# Reshaping a 66-residue minibinder for a DUF5666 domain, one swap at a time

The target is a DUF5666 domain-containing protein from a Gammaproteobacteria bacterium; the binder is a small helical protein.

Target sequence: MECLPRPILTFIGIAALGVATDTSAHHSVAGQYDPSNPVTVEGTIVEVLMRNPHSRIHLDITDDAGDTQTWTLEMDDVEDMAEQGVTSETLLVGDEIVVLGFPARDGSRLLHIESFQRPSDGLEYEDD
Starting binder sequence: QREEVDALLAALTPDERREFDADFTKQRRQYLANRPNRSPGITAQVPEFLQRVIARRILKERRRRQ

Predicted starting complex, target first:
């Protein structure tokens, strides 16, 4: 019968805590979104909200069950988007886009932009 | 465009090419599964777009490490 389990558990706990705080402090996008799991979706724009610090595009996306749901695509600020030709005058309600984005970790219908293309004319956006 | 895709793919190491192939297979499958019945005349453009984005991501990751 031995009673020496404590020192190992305490040491392991301290090391794990230190690593977690370092990585989560630098990546607010990675804290809310999963960059290790980029996904590709196609959707129809139903609303474009140009604002800082993040613009938002609302998309109707049809899932594999055939159901259409509205998703929010979190974009960059207005100036970054305009540098690549994406403005409230060039990206319009009714446009169809193909998006690569990072899904929200909490399972909500929220994506963070990596890149999109409007196939009708080839307009593209890429997050740097 | 295809010339840019070819140049990007040629710049990948063998390990990076395996990463590219796995990710492109996944992203292309997701696109095809979720694709509404749209104009067929532009469908080749989307696979090339996916290839460019994936290859550029891998090259950016390499530059970050160097």
């Amino acid at each position: 019968m031995e009673c020496l389990p404590r020192p190992i558990l305490t040491f392991i706990g301290i090391a794990a805590l230190g690593v977690a705080t370092d990585t989560s402090a630098h990546h607010s996008v990675a804290g809310q979104y999963d960059p290790s799991n980029p996904v590709t979706v196609e959707g129809t724009i139903v609303e474009v909200l140009m604002r800082n610090p993040h613009s938002r595009i609302h998309l109707d996306i049809t899932d594999d069950a055939g159901d259409t749901q509205t998703w929010t695509l979190e974009m960059d600020d207005v100036e970054d988007m305009a540098e690549q030709g994406v403005t409230s005058e060039t990206l319009l309600v009714g446009d169809e886009i193909v998006v690569l984005g990072f899904p929200a970790r909490d399972g909500s219908r929220l994506l963070h932009i990596e890149s999109f293309q409007r196939p009708s004319d080839g307009l593209e956006y890429e997050d740097d | 465009q295809r010339e840019e895709v070819d140049a990007l793919l040629a710049a990948l190491t063998p390990d990076e090419r395996r990463e590219f192939d796995a990710d492109f297979t996944k992203q292309r499958r997701q696109y095809l599964a979720n694709r509404p019945n749209r104009s067929p005349g532009i469908t080749a453009q989307v696979p090339e777009f996916l290839q460019r984005v994936i290859a550029r991501r891998i090259l950016k990751e390499r530059r970050r490490r160097q």

None of these molecules has been made or assayed: the structures and the effects on binding are all computed predictions.

The binder sits on a surface built mostly from the target's strands. One side offers Val39, Thr40, Val41 and Glu42, bordered by the loop residues Asn37 and Pro38. The middle holds the nonpolar Val98 and Leu100. Beyond them lie Ser115, Phe116 and Gln117, and the acidic Glu114, Glu124 and Glu126. In the starting model, the binder's helix 2 runs along the Pro38 to Thr40 stretch, its helix 3 covers the middle and the acidic side, and the loop between them approaches Glu42.

Each candidate below carries one swap, made on the incumbent, meaning the best design so far. A swap is carried forward only if its candidate is predicted to beat the incumbent.

1. The first candidate is p.Lys26Arg, on helix 2. Lys26 hydrogen-bonds to the target's Asn37 and to the backbone of its Pro38. The swap is predicted to impair binding, so the incumbent keeps Lys26. In the model, Arg26 only grazes Asn37 and Pro38, and both hydrogen bonds are gone. Since the positive charge is unchanged, the different size and shape of arginine probably matter here.

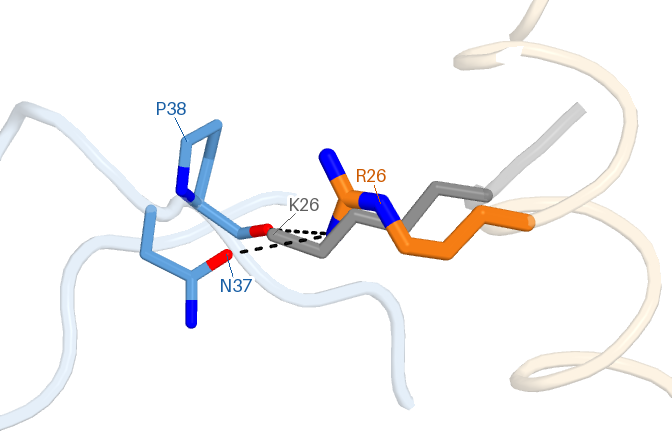
Close-up of p.Lys26Arg, with the old side chain in gray, the new one in orange and the target's Asn37 and Pro38 in blue. The close-ups each come from a single predicted structure, whose polar contacts are dashed; the text follows the consensus of the predictions, so the two can differ.

2. Next comes p.Val53Leu, on helix 3. Val53 rests against the target's Leu100, Glu114 and Ser115. The candidate is predicted to bind much more weakly, and Val53 stays. The model gives no reliable placement for the variant, so its new contacts can't be read. Both side chains are nonpolar, which makes leucine's extra bulk a likely cause.

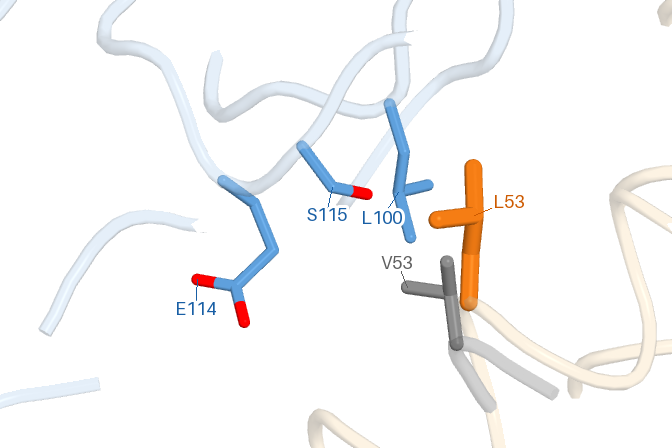
Close-up of p.Val53Leu, showing the target's Leu100, Glu114 and Ser115.

3. The swap p.Gln30Ile is on helix 2. Gln30 lies against the target's Val39 and hydrogen-bonds to the backbone of Thr40. Predicted binding is reduced, and the incumbent is unchanged. Ile30 touches Thr40 but cannot replace the hydrogen bond with its nonpolar side chain, a plausible reason for the loss. Elsewhere, the binder's Lys26 and Arg57 lose contacts with Pro38, while Tyr31 gains one with Glu42. Leu50 shifts from Leu100 to Thr40.

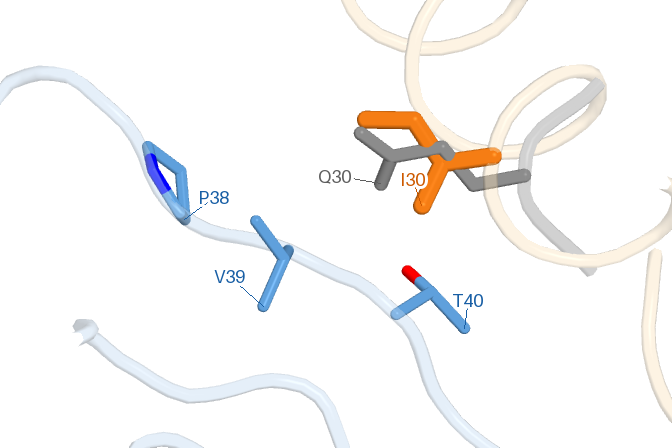
Close-up of p.Gln30Ile, showing the target's Pro38, Val39 and Thr40.

4. One helical turn holds the next position too: p.Tyr31Ile, again on helix 2. Tyr31 sets its aromatic ring against the target's Val98. The predicted effect is strongly negative, and Tyr31 remains. No trustworthy pose emerges for the variant. Isoleucine is nonpolar but smaller and not aromatic, so the loss of the ring is the likeliest explanation.

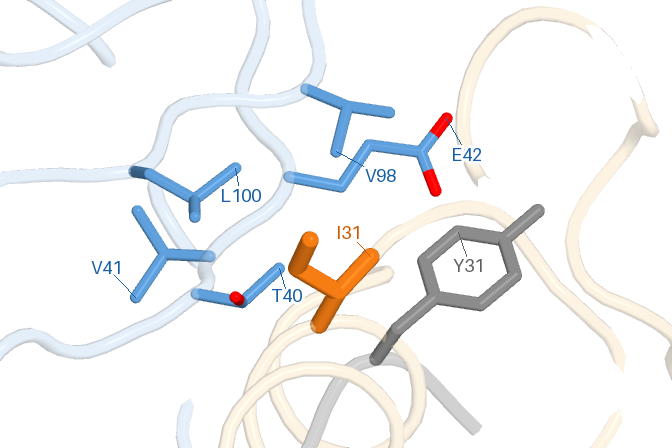
Close-up of p.Tyr31Ile, with the variant laid onto the earlier design's pose beside the target's Thr40, Val41, Glu42, Val98 and Leu100.

5. On helix 3, the candidate is p.Arg57Gln. Arg57 forms a salt bridge with the target's Glu114 and lies against Pro38. The swap is predicted to impair binding badly, so Arg57 is retained. The variant's position is too uncertain to list contacts. Glutamine is polar but uncharged, and losing the positive charge opposite Glu114 probably contributes.

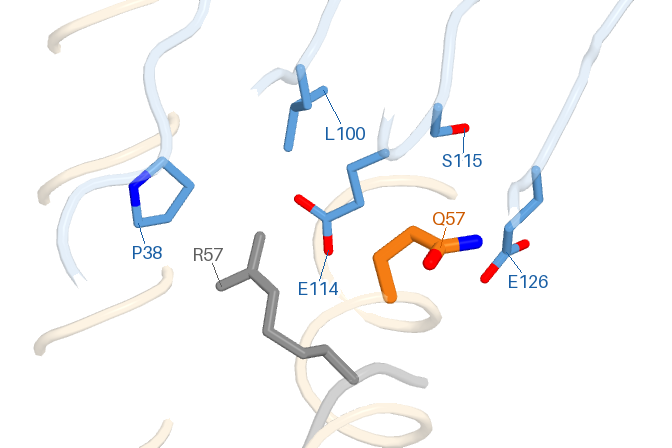
Close-up of p.Arg57Gln, with the variant laid onto the earlier design's pose beside the target's Pro38, Leu100, Glu114, Ser115 and Glu126.

6. The swap p.Phe49Ser falls at a busy helix 3 position. Phe49 touches the target's Leu100, Ser115, Phe116, Gln117 and Glu124. The candidate is predicted to bind far more weakly than the incumbent, which keeps Phe49. Again the model cannot settle the variant on the target. Serine is small and polar, so it likely gives up most of the surface that the aromatic ring covers.

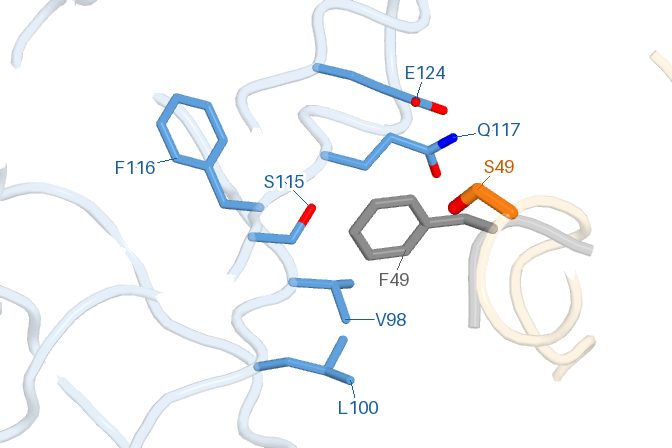
Close-up of p.Phe49Ser, with the variant laid onto the earlier design's pose beside the target's Val98, Leu100, Ser115, Phe116, Gln117 and Glu124.

7. Near the end of helix 2, the candidate is p.Asn34Gln. Asn34 makes only slight contact with the target's Thr40, Thr62 and Asp64. Here predicted binding is improved, and p.Asn34Gln joins the incumbent. Gln34 hydrogen-bonds to the backbone of Thr40 and Glu42 and lies against Val41 and Glu42. The longer side chain, with the same amide group, probably reaches what asparagine cannot. Nearby, the binder's Gln27 gains contact with Leu100 as Leu50 loses it.

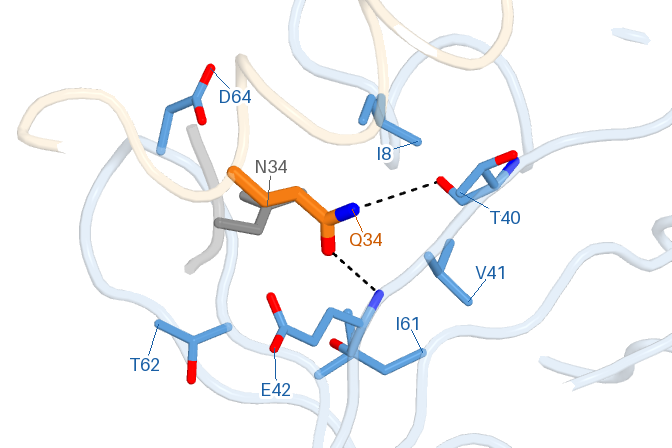
Close-up of p.Asn34Gln, showing the target's Ile8, Thr40, Val41, Glu42, Ile61, Thr62 and Asp64.

8. Position 49 returns with p.Phe49Trp. In the current incumbent, Phe49 contacts the target's Ser115, Phe116, Gln117 and Glu124. The candidate is predicted to bind more tightly, and p.Phe49Trp is carried forward alongside p.Asn34Gln. Trp49 keeps those contacts, adds Val98, Val99 and Leu100, and hydrogen-bonds to Ser115. A larger aromatic side chain plausibly covers more of this surface. The binder's Gln34 gives up its packing against Glu42, evidently a tolerable cost.

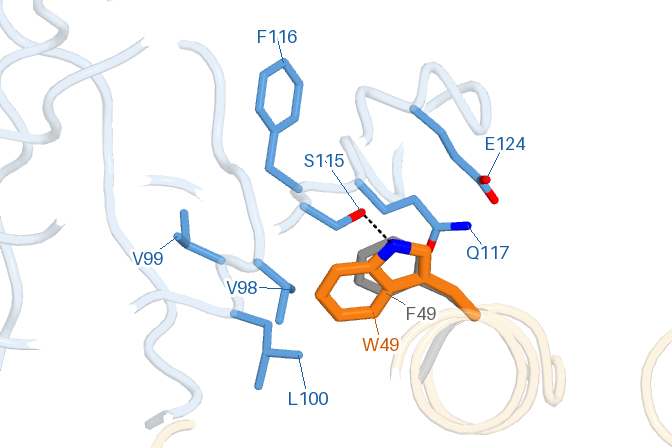
Close-up of p.Phe49Trp, showing the target's Val98, Val99, Leu100, Ser115, Phe116, Gln117 and Glu124.

9. The loop between the helices supplies p.Arg35Ala. Arg35 forms a salt bridge with the target's Glu42. Predicted binding is essentially unchanged, and the incumbent keeps Arg35. Ala35 has only a faint contact with Glu42, but the binder's Arg38 now forms a salt bridge with that same residue. This stand-in charge may explain why the loss costs so little.

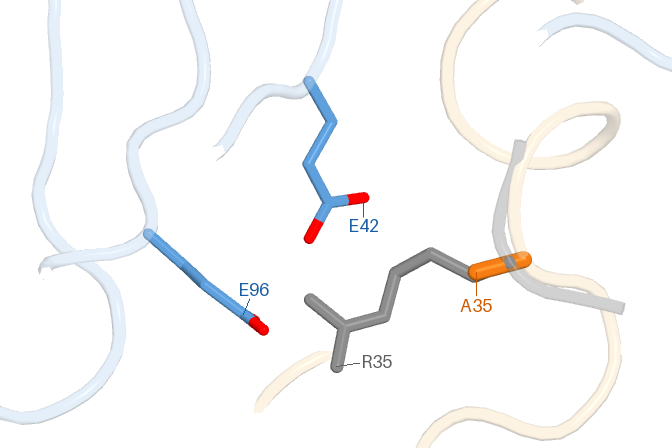
Close-up of p.Arg35Ala, showing the target's Glu42 and Glu96.

10. Back on helix 2, the swap is p.Gln27Asn. Gln27 hydrogen-bonds to the backbone of the target's Pro38 and Thr40 and to the Thr40 side chain, and it touches Val39, Thr40 and Leu100. The candidate is predicted to bind more weakly, and Gln27 stays. Yet Asn27 shows the same set of contacts, so they don't explain the drop. The shorter side chain may fit less well, but the model doesn't show how.

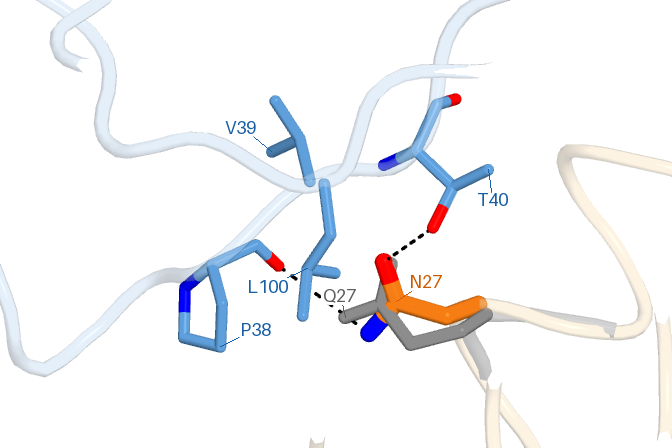
Close-up of p.Gln27Asn, showing the target's Pro38, Val39, Thr40 and Leu100.

11. The candidate p.Arg56Lys keeps a positive charge on helix 3. Arg56 forms a salt bridge with the target's Glu126. The predicted effect is nonetheless strongly negative, and the incumbent stands. Lys56 still makes the salt bridge. The one listed loss is at the binder's Arg57, which no longer hydrogen-bonds to the backbone of Pro35. That seems too little to account for so large a fall, which remains unexplained.

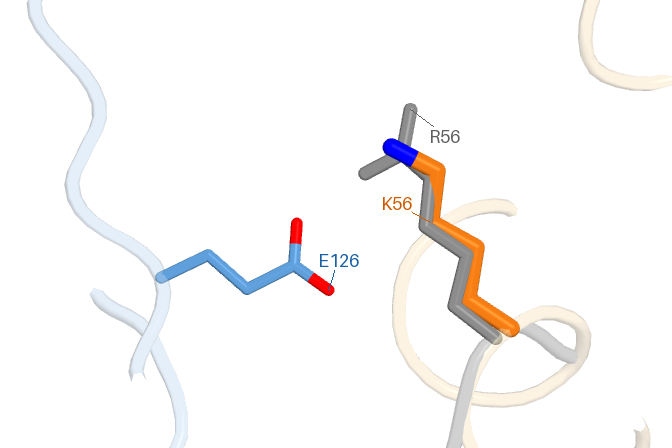
Close-up of p.Arg56Lys, showing the target's Glu126.

12. Position 57 is revisited with p.Arg57Asn. In the present incumbent, Arg57 hydrogen-bonds to the backbone of the target's Pro35 and lies against Phe102. The swap is predicted to weaken binding greatly, so Arg57 is kept. The variant has no dependable pose. As with glutamine, asparagine lacks both the charge and the length of arginine, a likely handicap on this acidic side of the target.

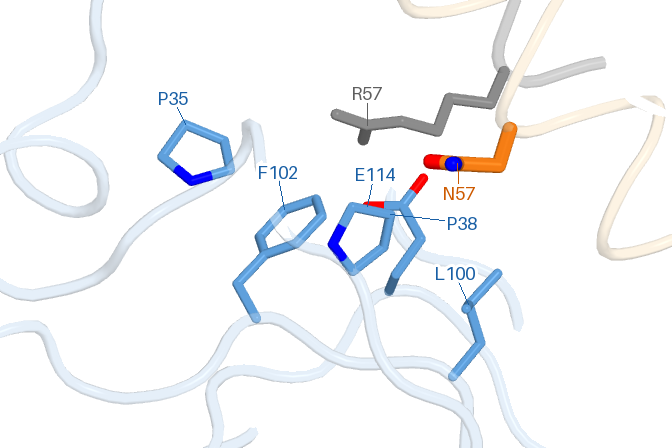
Close-up of p.Arg57Asn, showing the target's Pro35, Pro38, Leu100, Phe102 and Glu114.

13. On helix 3, p.Gln45Glu exchanges an amide for an acid of similar size. Gln45 lies against the target's Gln117 and hydrogen-bonds to the backbone of Pro119. Predicted binding is about the same, and the incumbent retains Gln45. Glu45 makes only light contact with Gln117, and the hydrogen bond disappears. The original contacts therefore probably contribute little.

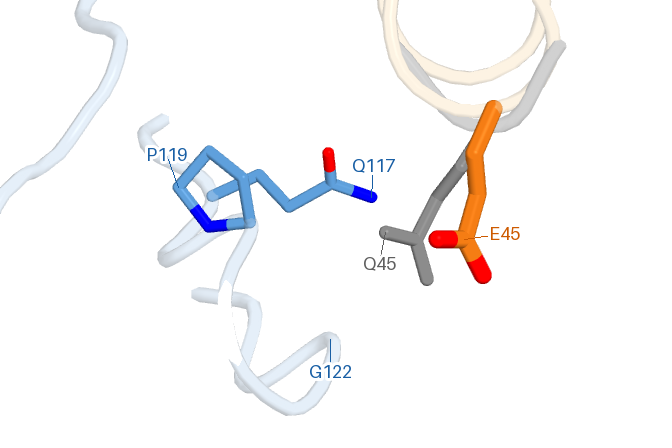
Close-up of p.Gln45Glu, showing the target's Gln117, Pro119 and Gly122.

14. The swap p.Leu50Asp puts a charge on helix 3. Leu50 is only lightly in touch with the target's Thr40 in this incumbent. Even so, the candidate is predicted to bind much more weakly, and Leu50 stays. The variant cannot be placed with confidence. Replacing a nonpolar side chain with a negatively charged one near the middle of the interface is a plausible cause.

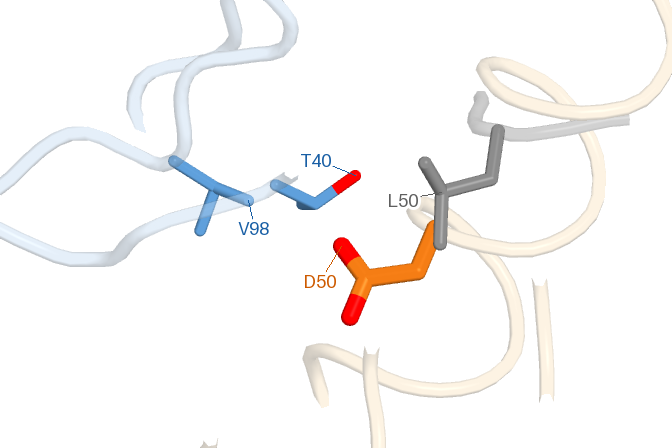
Close-up of p.Leu50Asp, showing the target's Thr40 and Val98.

15. Gln27 is tested again, now as p.Gln27Glu. Its hydrogen bonds to Pro38 and Thr40 and its contacts with Val39, Thr40 and Leu100 on the target are as before. The swap is predicted to impair binding severely, and the incumbent is unchanged. No firm pose is available. Glutamate nearly matches glutamine in size, so the added negative charge is the likely problem.

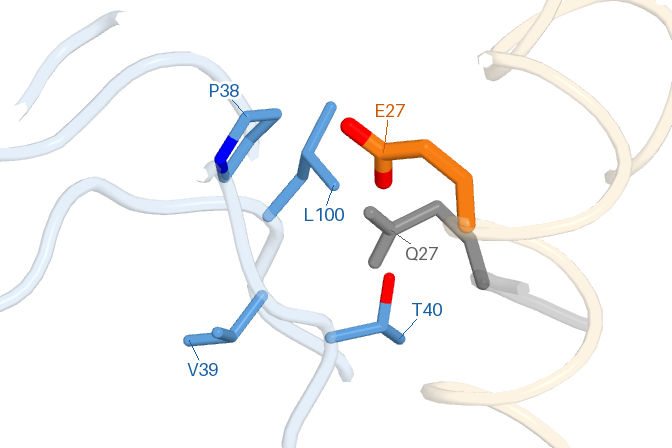
Close-up of p.Gln27Glu, with the variant laid onto the earlier design's pose beside the target's Pro38, Val39, Thr40 and Leu100.

16. The loop position comes back as p.Arg35Tyr. Arg35 still pairs with the target's Glu42. Predicted binding is reduced, and Arg35 remains. Tyr35 does touch Val41 and Glu42 and hydrogen-bonds to the Glu42 backbone, while the binder's Arg38 pairs with Glu42. But Lys26, Gln27 and Gln30 on helix 2 each lose a contact with the Pro38 to Thr40 stretch. The bulky ring may disturb that neighboring region, since alanine at this position did no such harm.

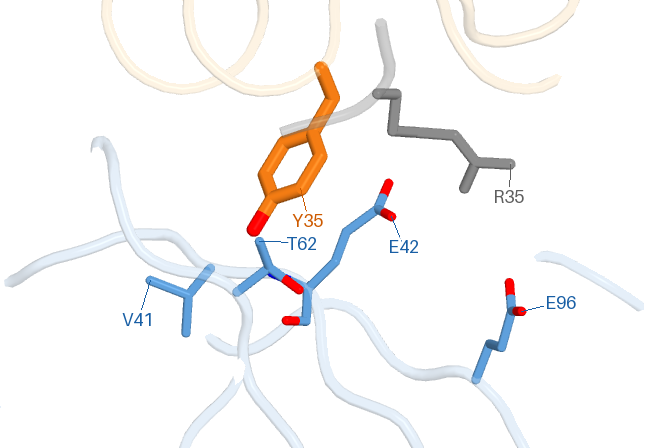
Close-up of p.Arg35Tyr, showing the target's Val41, Glu42, Thr62 and Glu96.

17. Position 31 is tried once more, as p.Tyr31Trp. Tyr31 rests on the target's Val98. The predicted effect is positive, and p.Tyr31Trp is carried forward with p.Asn34Gln and p.Phe49Trp. Trp31 keeps Val98 and adds a hydrogen bond to Glu42; its larger aromatic side chain is a plausible advantage. Around it, the binder's Arg35 gains a salt bridge with Glu96, Arg38 gains one with Glu42, and Arg57 touches Pro38, while Gln30 loses Val39.

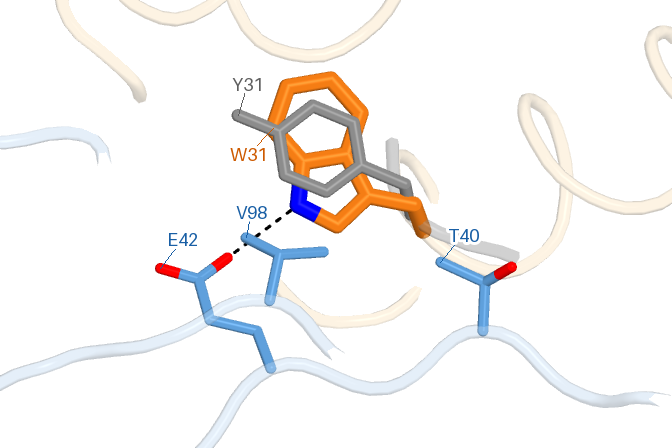
Close-up of p.Tyr31Trp, showing the target's Thr40, Glu42 and Val98.

18. The candidate p.Asp23Ala sits toward the start of helix 2. Asp23 just brushes the target's Pro38. Predicted binding is unchanged, and Asp23 is kept. Ala23 has no lasting contact with the target, which fits a residue that was contributing little at the edge of the interface.

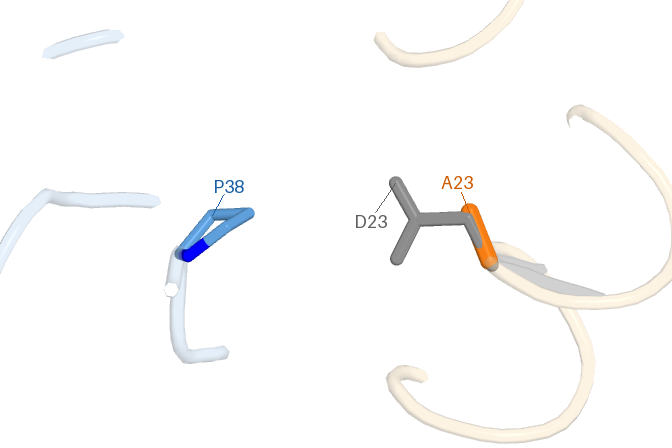
Close-up of p.Asp23Ala, showing the target's Pro38.

The overall best is thus the incumbent with three swaps: p.Tyr31Trp/p.Asn34Gln/p.Phe49Trp. It is predicted to bind far more tightly than the starting design.

Final binder sequence: QREEVDALLAALTPDERREFDADFTKQRRQWLAQRPNRSPGITAQVPEWLQRVIARRILKERRRRQ

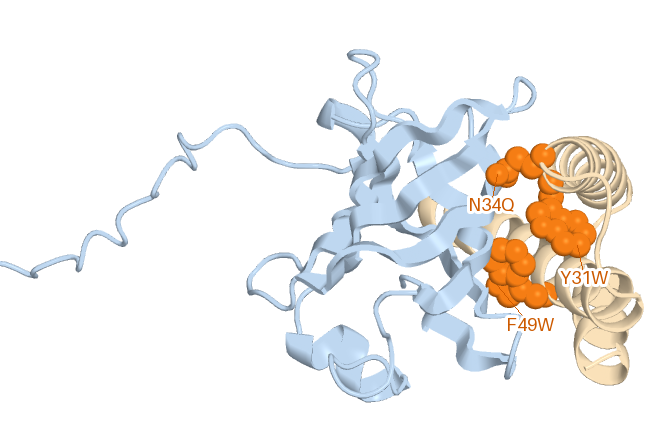
The whole final complex, with the target in pale blue, the binder in pale orange and the side chains that differ from the start as orange spheres.

What does this target want from a binder? Over its nonpolar middle, the predictions favor large aromatic side chains. At binder positions 31 and 49, tryptophan outranks the original tyrosine or phenylalanine, while isoleucine at 31 and serine at 49 do badly. Size is not welcome everywhere: Val53 is better left alone than enlarged to leucine, and Leu50 should not become aspartate.

Along the target's Pro38 to Glu42 stretch, the predictions favor polar, uncharged side chains of the right length that can bond to the backbone. Glutamine suits positions 27, 30 and 34. At 27, neither a shorter amide nor a negative charge is a good substitute, and at 30 a nonpolar side chain falls short. Lys26 is preferred to arginine beside Asn37 and Pro38.

Facing the target's glutamates, positive charge is favored, but its exact form matters. Arg57 is not replaceable by either amide tried, and Arg56 is not replaceable even by lysine, for reasons the contacts leave open. Arg38, Arg52 and Lys60 also form salt bridges in the final model, though no swap tests them.

Positions 23, 35 and 45 look more forgiving: each tolerates one tested swap with no predicted change. That tolerance has limits, since tyrosine at 35 is unfavorable. The predictions therefore advise against adding negative charge at 27 or 50, trimming the aromatics at 31 and 49, or neutralizing Arg57.